Substitutions at the interface between a designed minibinder and an Lrp/AsnC family transcriptional regulator from Tabrizicola

Target, Lrp/AsnC family transcriptional regulator (possibly one domain of it): MQIDDTDRRILRHWLAEPGLERSALAERAGVTPATLWRRLDRLRAGGVIQRERAVIDWRALGYAVEVSLRFALDKTNPRAFDEFIAAAREVPEVTSIETFLGRVDMRLTVIARDMGHWTGIYRDRILTLPHIAEVEALMLVSTIKETGGLPL
Starting binder, 89 residues: VKLSLDDALELMTELYELAKELKAAGASKAEIFARLARHAEEFVEENGEDDDDDDDDDGRLTEMPDGSFVFAYRLSGNDRNQRIRLARF

The two are predicted to dock like this:
């Protein structure tokens, strides 16, 4: 599916102001409402627009600590990845699990209320995961840029 | 350097909290590094165990090319390498 300059303008303005009514979005993008509707429908049908979701600030829910964990696994057991993943899925504070090809084998994202909660999770739930060879705990001091826009 | 798990978690907490405090106070990244590095050095002097490698950079905070700060250590009781990394200043 080909994306033209008109599609890019529509997406740019929509991502910048997601709550705009359709007529306002059309005005921002310099198209008629009919053109806007047709273009959005095509973008959805073609899979360019996949879904809309709310993004919730973890801090407003009381989660002040976010940690990115990077693991190298001991792969002498051929089931190391499967066993690690199964165990990691049981940790409620783990919000994502990712696999890689390279020096890092696995990445987990963990949220916690505070550092005491985090260190408890780390001790009791993370360091007990099977087949760990190396761990790096990346402590995020602040967020510089969050992706809500695309280079359009 | 070797640290017990309790000491490693304490250091992680102290470095993180100090970094956040200094950033909120408007300290420059260089000031933050200097303060964290001194804190880690003092912590290792009080709590760390030397390993066999005297010229190893382990046991001190290092600034990486990507601008993050890293403290590498080994847990007492096993030989697993661990790293605390602080980023996004």
């Amino acid at each position: 599916m080909q994306i033209d300059d008109t599609d890019r303008r529509i997406l740019r303005h929509w991502l910048a102001e997601p709550g705009l009514e359709r007529s306002a979005l059309a005005e921002r993008a310099g198209v008629t409402p009919a053109t806007l509707w047709r273009r959005l429908d095509r973008l959805r049908a073609g899979g360019v627009i996949q879904r809309e979701r709310a993004v919730i600030d973890w801090r407003a829910l009381g989660y002040a600590v976010e940690v990115s964990l990077r693991f190298a696994l001991d792969k002498t057991n051929p089931r190391a990845f499967d066993e690690f993943i199964a165990a990691a899925r049981e940790v409620p504070e783990v919000t994502s699990i990712e696999t890689f090809l390279g020096r890092v084998d696995m990445r987990l994202t963990v949220i916690a209320r505070d550092m005491g909660h985090w260190t408890g999770i780390y001790r009791d739930r993370i360091l007990t995961l099977p087949h760990i060879a190396e761990v790096e705990a990346l402590m995020l001091v602040s967020t510089i840029k969050e992706t809500g826009g695309l280079p359009l | 350097v070797k640290l017990s798990l309790d000491d490693a978690l304490e250091l992680m907490t102290e470095l993180y909290e100090l970094a956040k405090e200094l950033k909120a106070a408007g300290a420059s990244k260089a000031e933050i590094f200097a303060r964290l590095a001194r804190h880690a050095e003092e912590f290792v002097e009080e709590n760390g165990e030397d390993d066999d490698d005297d010229d190893d950079d382990d046991g001190r905070l290092t600034e990486m090319p990507d601008g993050s700060f890293v403290f590498a250590y080994r847990l007492s009781g096993n030989d697993r390498n661990q790293r605390i990394r602080l980023a996004r200043f």

The structures and outcomes described here are all computed; none comes from an assay. Proteins of the Lrp/AsnC family are DNA-binding regulators of transcription.

The site on the target has two main parts. One is a helical face made by M115, W118, T119, Y122 and R123. The other is a strand running from A133 to V141, in which acidic E134 and E136 alternate with the nonpolar V135, A137 and M139. Target residues L127 and I132 lie in loops close by, and target R70 adds a positive charge near E136. The binder meets the helical face with its helix 1, through L5, D6, L9, M12, T13 and Y16. Its strand 3, residues 80 to 86, lines up with the target strand through backbone hydrogen bonds, and the loop after it continues to the end of the chain. In what follows, each mutant is compared with the reference, meaning the best design up to that point.

1. The R85→F variant of the binder is predicted to lose affinity, so the starting design remains the reference. R85, in binder strand 3, forms a salt bridge with target E136, lies against L138 and sits near the like-charged R70. Its backbone bonds to A137 and M139. In the mutant the pose shifts, and F85 rests on target L127 and V135 instead. Binder Q82 also loses its hydrogen bond to target Y122. A likely reason is that the uncharged ring cannot replace the charge pairing with E136.

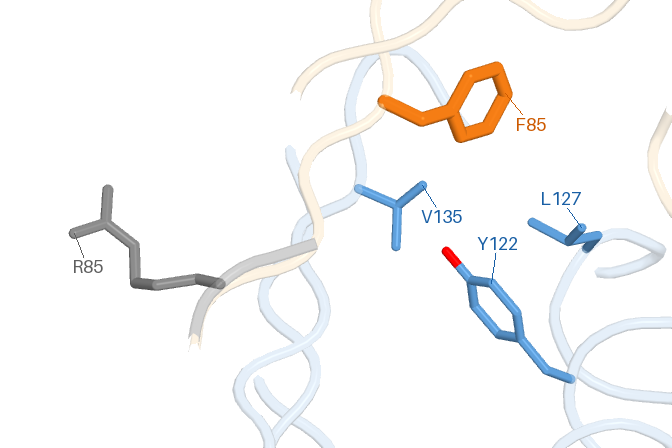
Close-up of R85→F, the earlier binder laid onto the new pose, with target residues Y122, L127 and V135; the old side chain is gray, the new one orange and the target's residues blue. In every panel, a dashed line is a polar contact in that particular model; a bond that most other predictions lack is treated as absent in the text.

2. Model output for N81→R: improved binding to the target, and the mutant becomes the reference. N81, in binder strand 3, touches the target only through backbone hydrogen bonds with V135. R81 keeps these, and its longer side chain also lies against target E134. The gain probably reflects attraction between the new positive charge and this acidic residue.

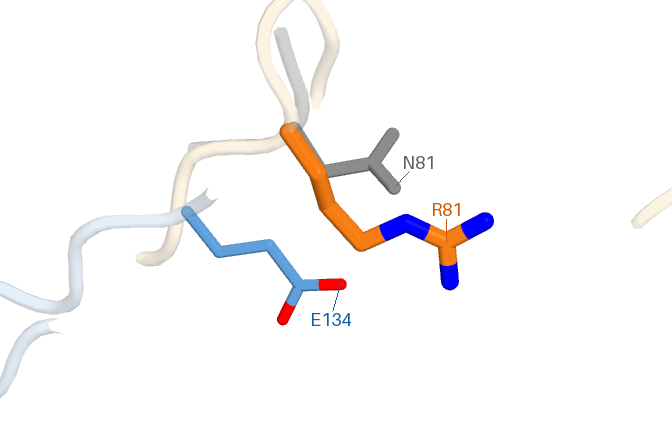
Close-up of N81→R, with target residue E134.

3. Binding of the target by this binder after T13→M is predicted to deteriorate, and the reference, carrying R81, is unchanged. T13 lies midway along binder helix 1, against target M115. M13 meets the same methionine, so the contacts do not explain the drop. The larger side chain may simply be harder to accommodate here.

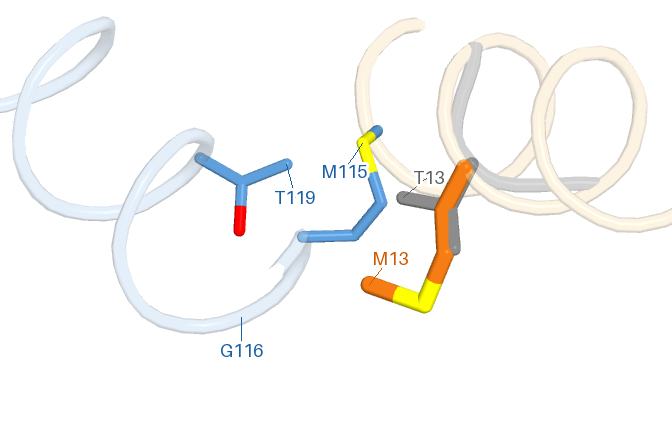
Close-up of T13→M, with target residues M115, G116 and T119.

4. The L5→G variant of the binder is predicted to lose much of its affinity; the reference stands. L5, near the start of binder helix 1, covers part of target R123 and L127. Glycine has no side chain, and G5 makes no lasting contact with the target. The large predicted loss is consistent with the removal of this nonpolar contact.

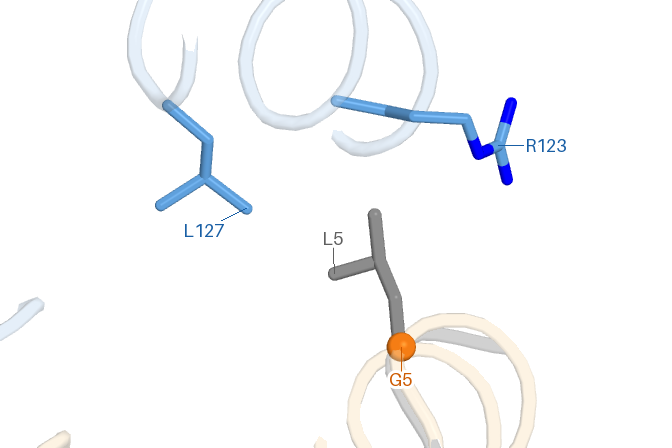
Close-up of L5→G, with target residues R123 and L127.

5. Model output for I84→E: strongly impaired binding to the target, with the reference kept. I84, in binder strand 3, makes only slight contact with target A137 and M139. For the glutamate mutant, the prediction does not settle on a trustworthy placement, so no new contacts can be read from it. A negative charge beside these two nonpolar residues is probably unfavorable.

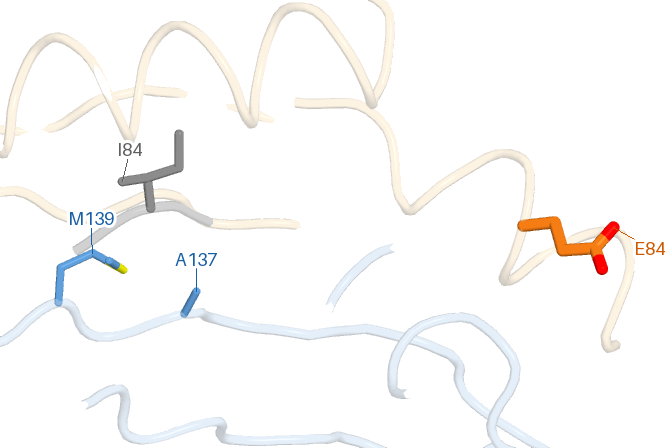
Close-up of I84→E, the variant laid onto the earlier design's pose, with target residues A137 and M139.

6. Binding of the target by this binder after I84→H is predicted to deteriorate, though less severely than with glutamate at the same position, and the reference is retained. H84 grazes target A137 and no longer reaches M139. Nearby, binder R80 loses a side-chain hydrogen bond to the backbone of target L127, while R81 loses both its contact with E134 and its backbone bonds with V135. The polar ring is probably a poorer match than isoleucine for this nonpolar spot.

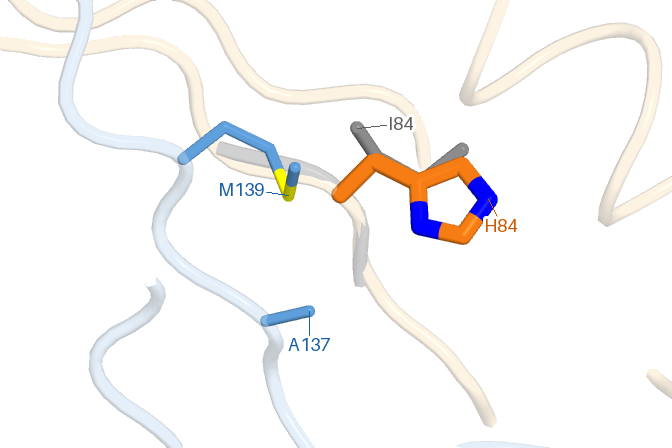
Close-up of I84→H, with target residues A137 and M139.

7. The R85→Y variant of the binder is predicted to lose affinity, and the reference does not change. As with phenylalanine at this position, the pose shifts and the aromatic ring ends up against target L127 and V135, giving up the salt bridge with E136. Binder R83 gains a side-chain hydrogen bond to the backbone of target I132, but R80 loses its contacts with L127 and I132, and R81 leaves E134. The tyrosine hydroxyl evidently does not make up for the missing positive charge.

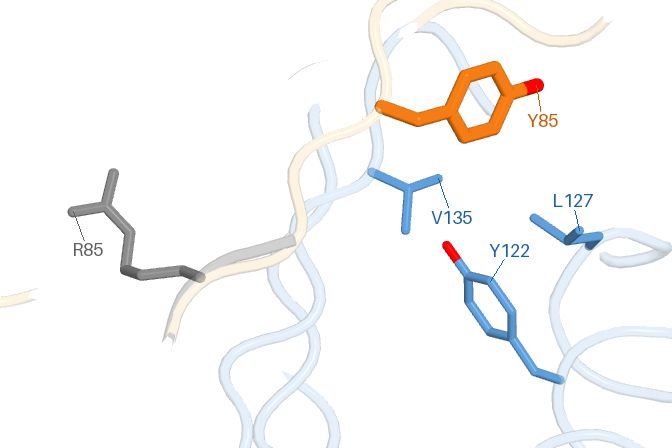
Close-up of R85→Y, the earlier binder laid onto the new pose, with target residues Y122, L127 and V135.

8. Model output for K20→F: impaired binding to the target; the reference is kept. K20, on binder helix 1, only brushes target V141, and F20 does no more. The losses appear elsewhere: binder L86 comes away from V141, and R88 gives up its backbone pairing with target S142. These may contribute, but the contacts at position 20 itself do not account for the result.

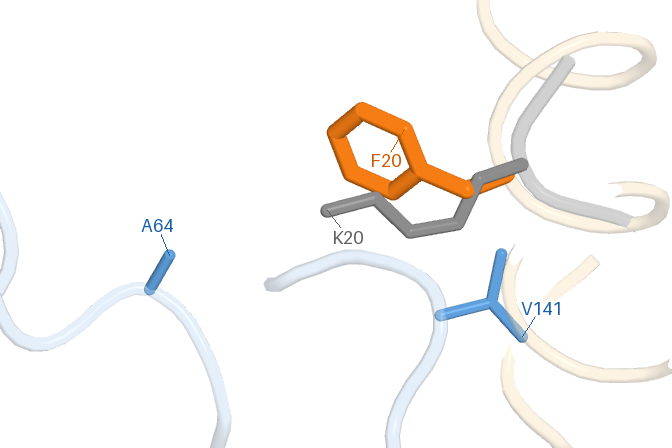
Close-up of K20→F, with target residues A64 and V141.

9. Binding of the target by this binder after R85→E is predicted to deteriorate severely, so the reference holds. E85 reverses the charge. It now pairs with target R70 but faces the like-charged E136, while its backbone bonds to A137 and M139 and its contact with L138 survive. Binder R83 switches its salt bridge from target E134 to E136. Repulsion between E85 and E136 probably outweighs the attraction to R70.

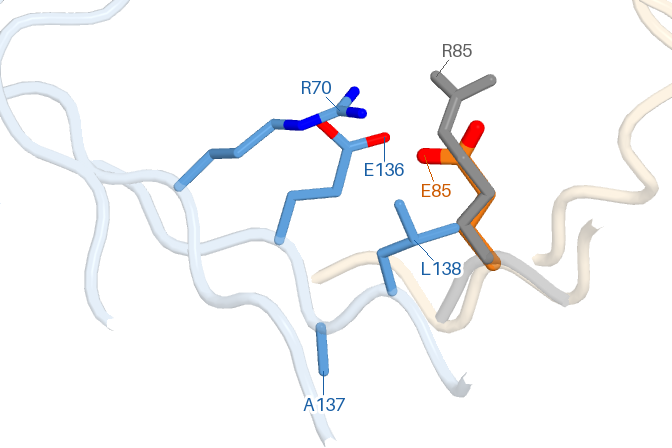
Close-up of R85→E, with target residues R70, E136, A137 and L138.

10. The R88→F variant of the binder is predicted to keep its affinity, and the reference is not replaced. R88, in the binder's final loop, lies against target L140 and S142 and bonds to S142 through its backbone. F88 gives up these contacts and covers target V141, while the neighboring F89 loses its own contact with V141. One aromatic ring appears to take over from another, which may be why little changes.

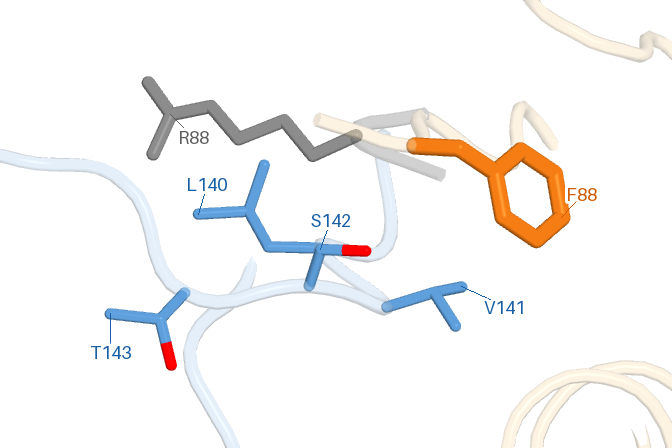
Close-up of R88→F, with target residues L140, V141, S142 and T143.

11. Model output for R80→M: improved binding to the target, and the mutant becomes the reference, now with M80 and R81. R80, in binder strand 3, uses its side chain to hydrogen-bond to the backbone of target L127 and also lies against I132. M80 loses the hydrogen bond but stays on I132. An uncharged, flexible side chain probably suits this nonpolar neighbor better.

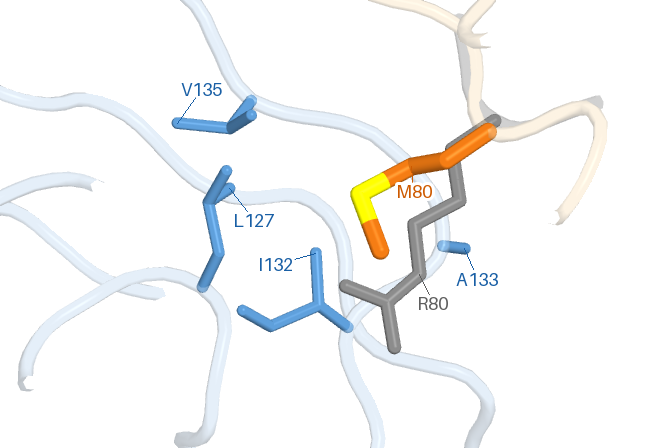
Close-up of R80→M, with target residues L127, I132, A133 and V135.

12. Binding of the target by this binder after A19→P is predicted to deteriorate, leaving the reference as it was. A19, on binder helix 1, rests against target V141; P19 has no lasting contact with the target. Binder K23 and L86 also lose their contacts with V141, although Y16 gains one with V65. Proline fits poorly within a helix, which is a likely cause.

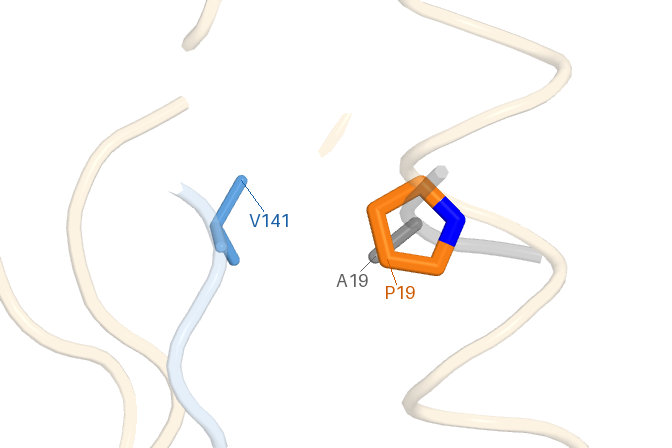
Close-up of A19→P, with target residue V141.

13. The Q82→M variant of the binder is predicted to gain affinity and becomes the reference, carrying M80, R81 and M82. Q82, in binder strand 3, hydrogen-bonds to target Y122. M82 gives that up for light contact with target A137 and M139, and binder R83 gains a salt bridge with E136. Methionine's nonpolar character probably suits A137 and M139, though such slight contact leaves the explanation uncertain.

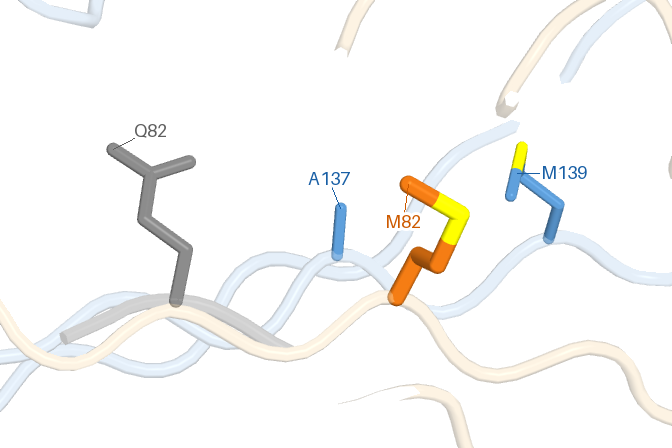
Close-up of Q82→M, the earlier binder laid onto the new pose, with target residues A137 and M139.

14. Model output for Y16→R: impaired binding to the target; the reference stays in place. Y16, on binder helix 1, covers target M115, M139 and V141. R16 still touches both methionines and adds a side-chain hydrogen bond to the backbone of A64, but it leaves V141. Binder R88 gains salt bridges with target E66 and E146, while A87 loses its backbone pairing with V141. The new polar contacts apparently do not repay the loss of an aromatic ring among nonpolar residues.

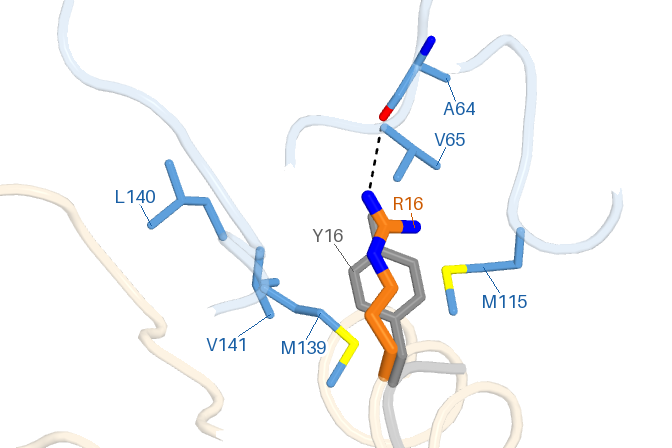
Close-up of Y16→R, with target residues A64, V65, M115, M139, L140 and V141.

15. Binding of the target by this binder after L5→W is predicted to deteriorate, and the reference remains. In this reference L5 lies against target R123, and W5 does the same, so the contacts alone do not explain the loss. The much larger ring system may fit less well than leucine.

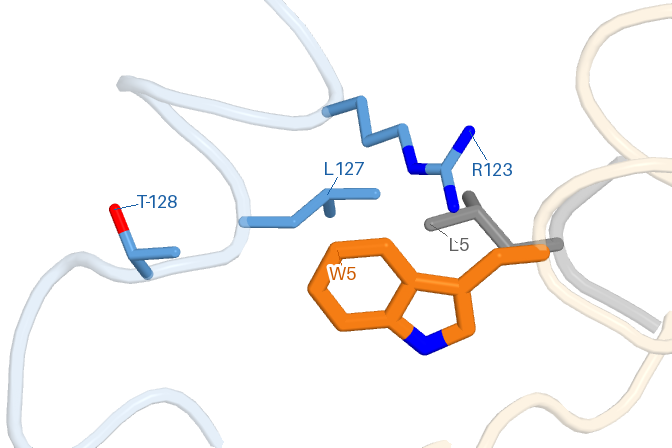
Close-up of L5→W, with target residues R123, L127 and T128.

16. The N78→R variant of the binder is predicted to keep its affinity, so the reference is not replaced. N78, in binder strand 3, lightly touches target I132 and A133. R78 lies more fully against I132 and adds a side-chain hydrogen bond to the backbone of L127. These extra contacts bring no predicted gain, and nothing in the modelled interface shows why.

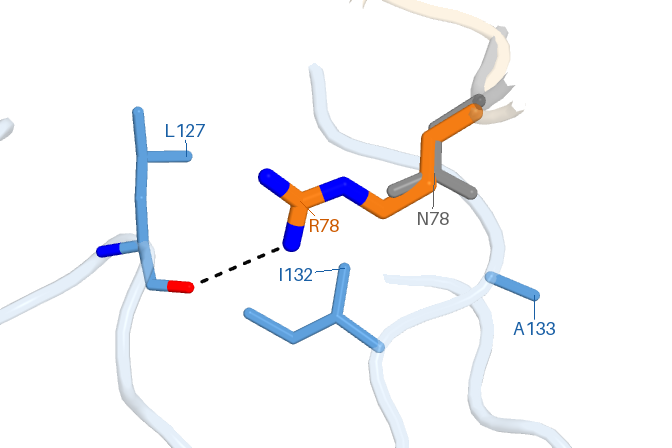
Close-up of N78→R, with target residues L127, I132 and A133.

17. Model output for E17→D: essentially unaltered binding to the target, with the reference retained. E17, on binder helix 1, makes slight contact with target M115, as does D17. The charge is the same and the side chain only a little shorter, so a small effect is unsurprising.

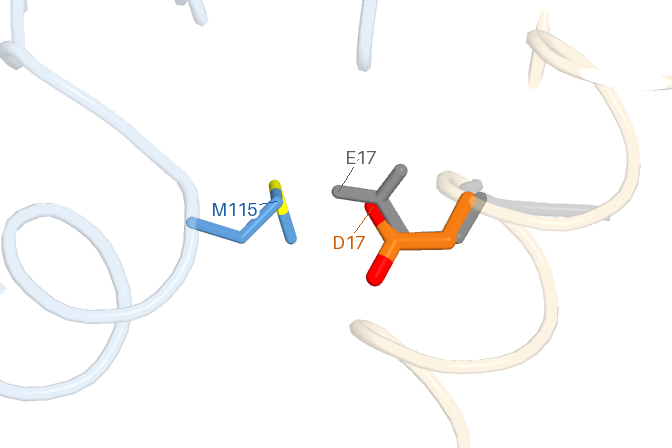
Close-up of E17→D, with target residue M115.

The best design overall is therefore the one carrying R80→M, N81→R and Q82→M, and it is predicted to bind far better than the starting design.

Final binder: VKLSLDDALELMTELYELAKELKAAGASKAEIFARLARHAEEFVEENGEDDDDDDDDDGRLTEMPDGSFVFAYRLSGNDMRMRIRLARF

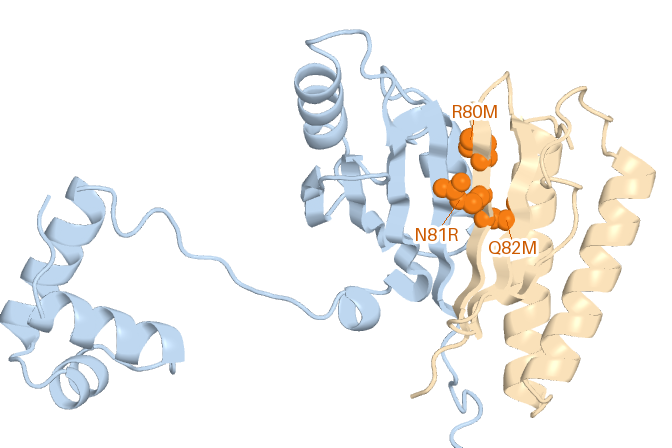
The whole final complex, target pale blue and binder pale orange, with the side chains that differ from the start shown as orange spheres.

In the final model, the strand contacts have moved along by two binder residues. R81 and R83 both form salt bridges with target E136, while R85 now lies against L138 and L140. The helix contacts are largely those of the start.

On the helical face, the predictions favor a medium-sized nonpolar side chain at binder position 5, where glycine is far worse and tryptophan also worse. They favor threonine over methionine at 13 and an aromatic tyrosine over arginine at 16. Binder L9 and M12, which cover target T119, Y122, R123, W118 and M139, and D6, which pairs with target R123, look important from their contacts but were never varied. Proline at 19 and phenylalanine at 20 are both disfavored.

Along the strand, the target's acidic residues call for positive charge. Arginine at 81 is favored over asparagine, and arginine at 85 over phenylalanine, tyrosine and, most clearly, glutamate. The tests at 85 predate the shift in strand contacts, so that preference is less certain in the final design. Between the arginines, nonpolar side chains do best: methionine at 80 and 82, and isoleucine at 84, where histidine is worse and glutamate far worse. Positions 17, 78 and 88 tolerated the single change tried at each.

In short, the predictions favor a binder that sets nonpolar residues against the target's helical face, alternates arginines with nonpolar residues along its strand, and avoids adding negative charge near E134 and E136.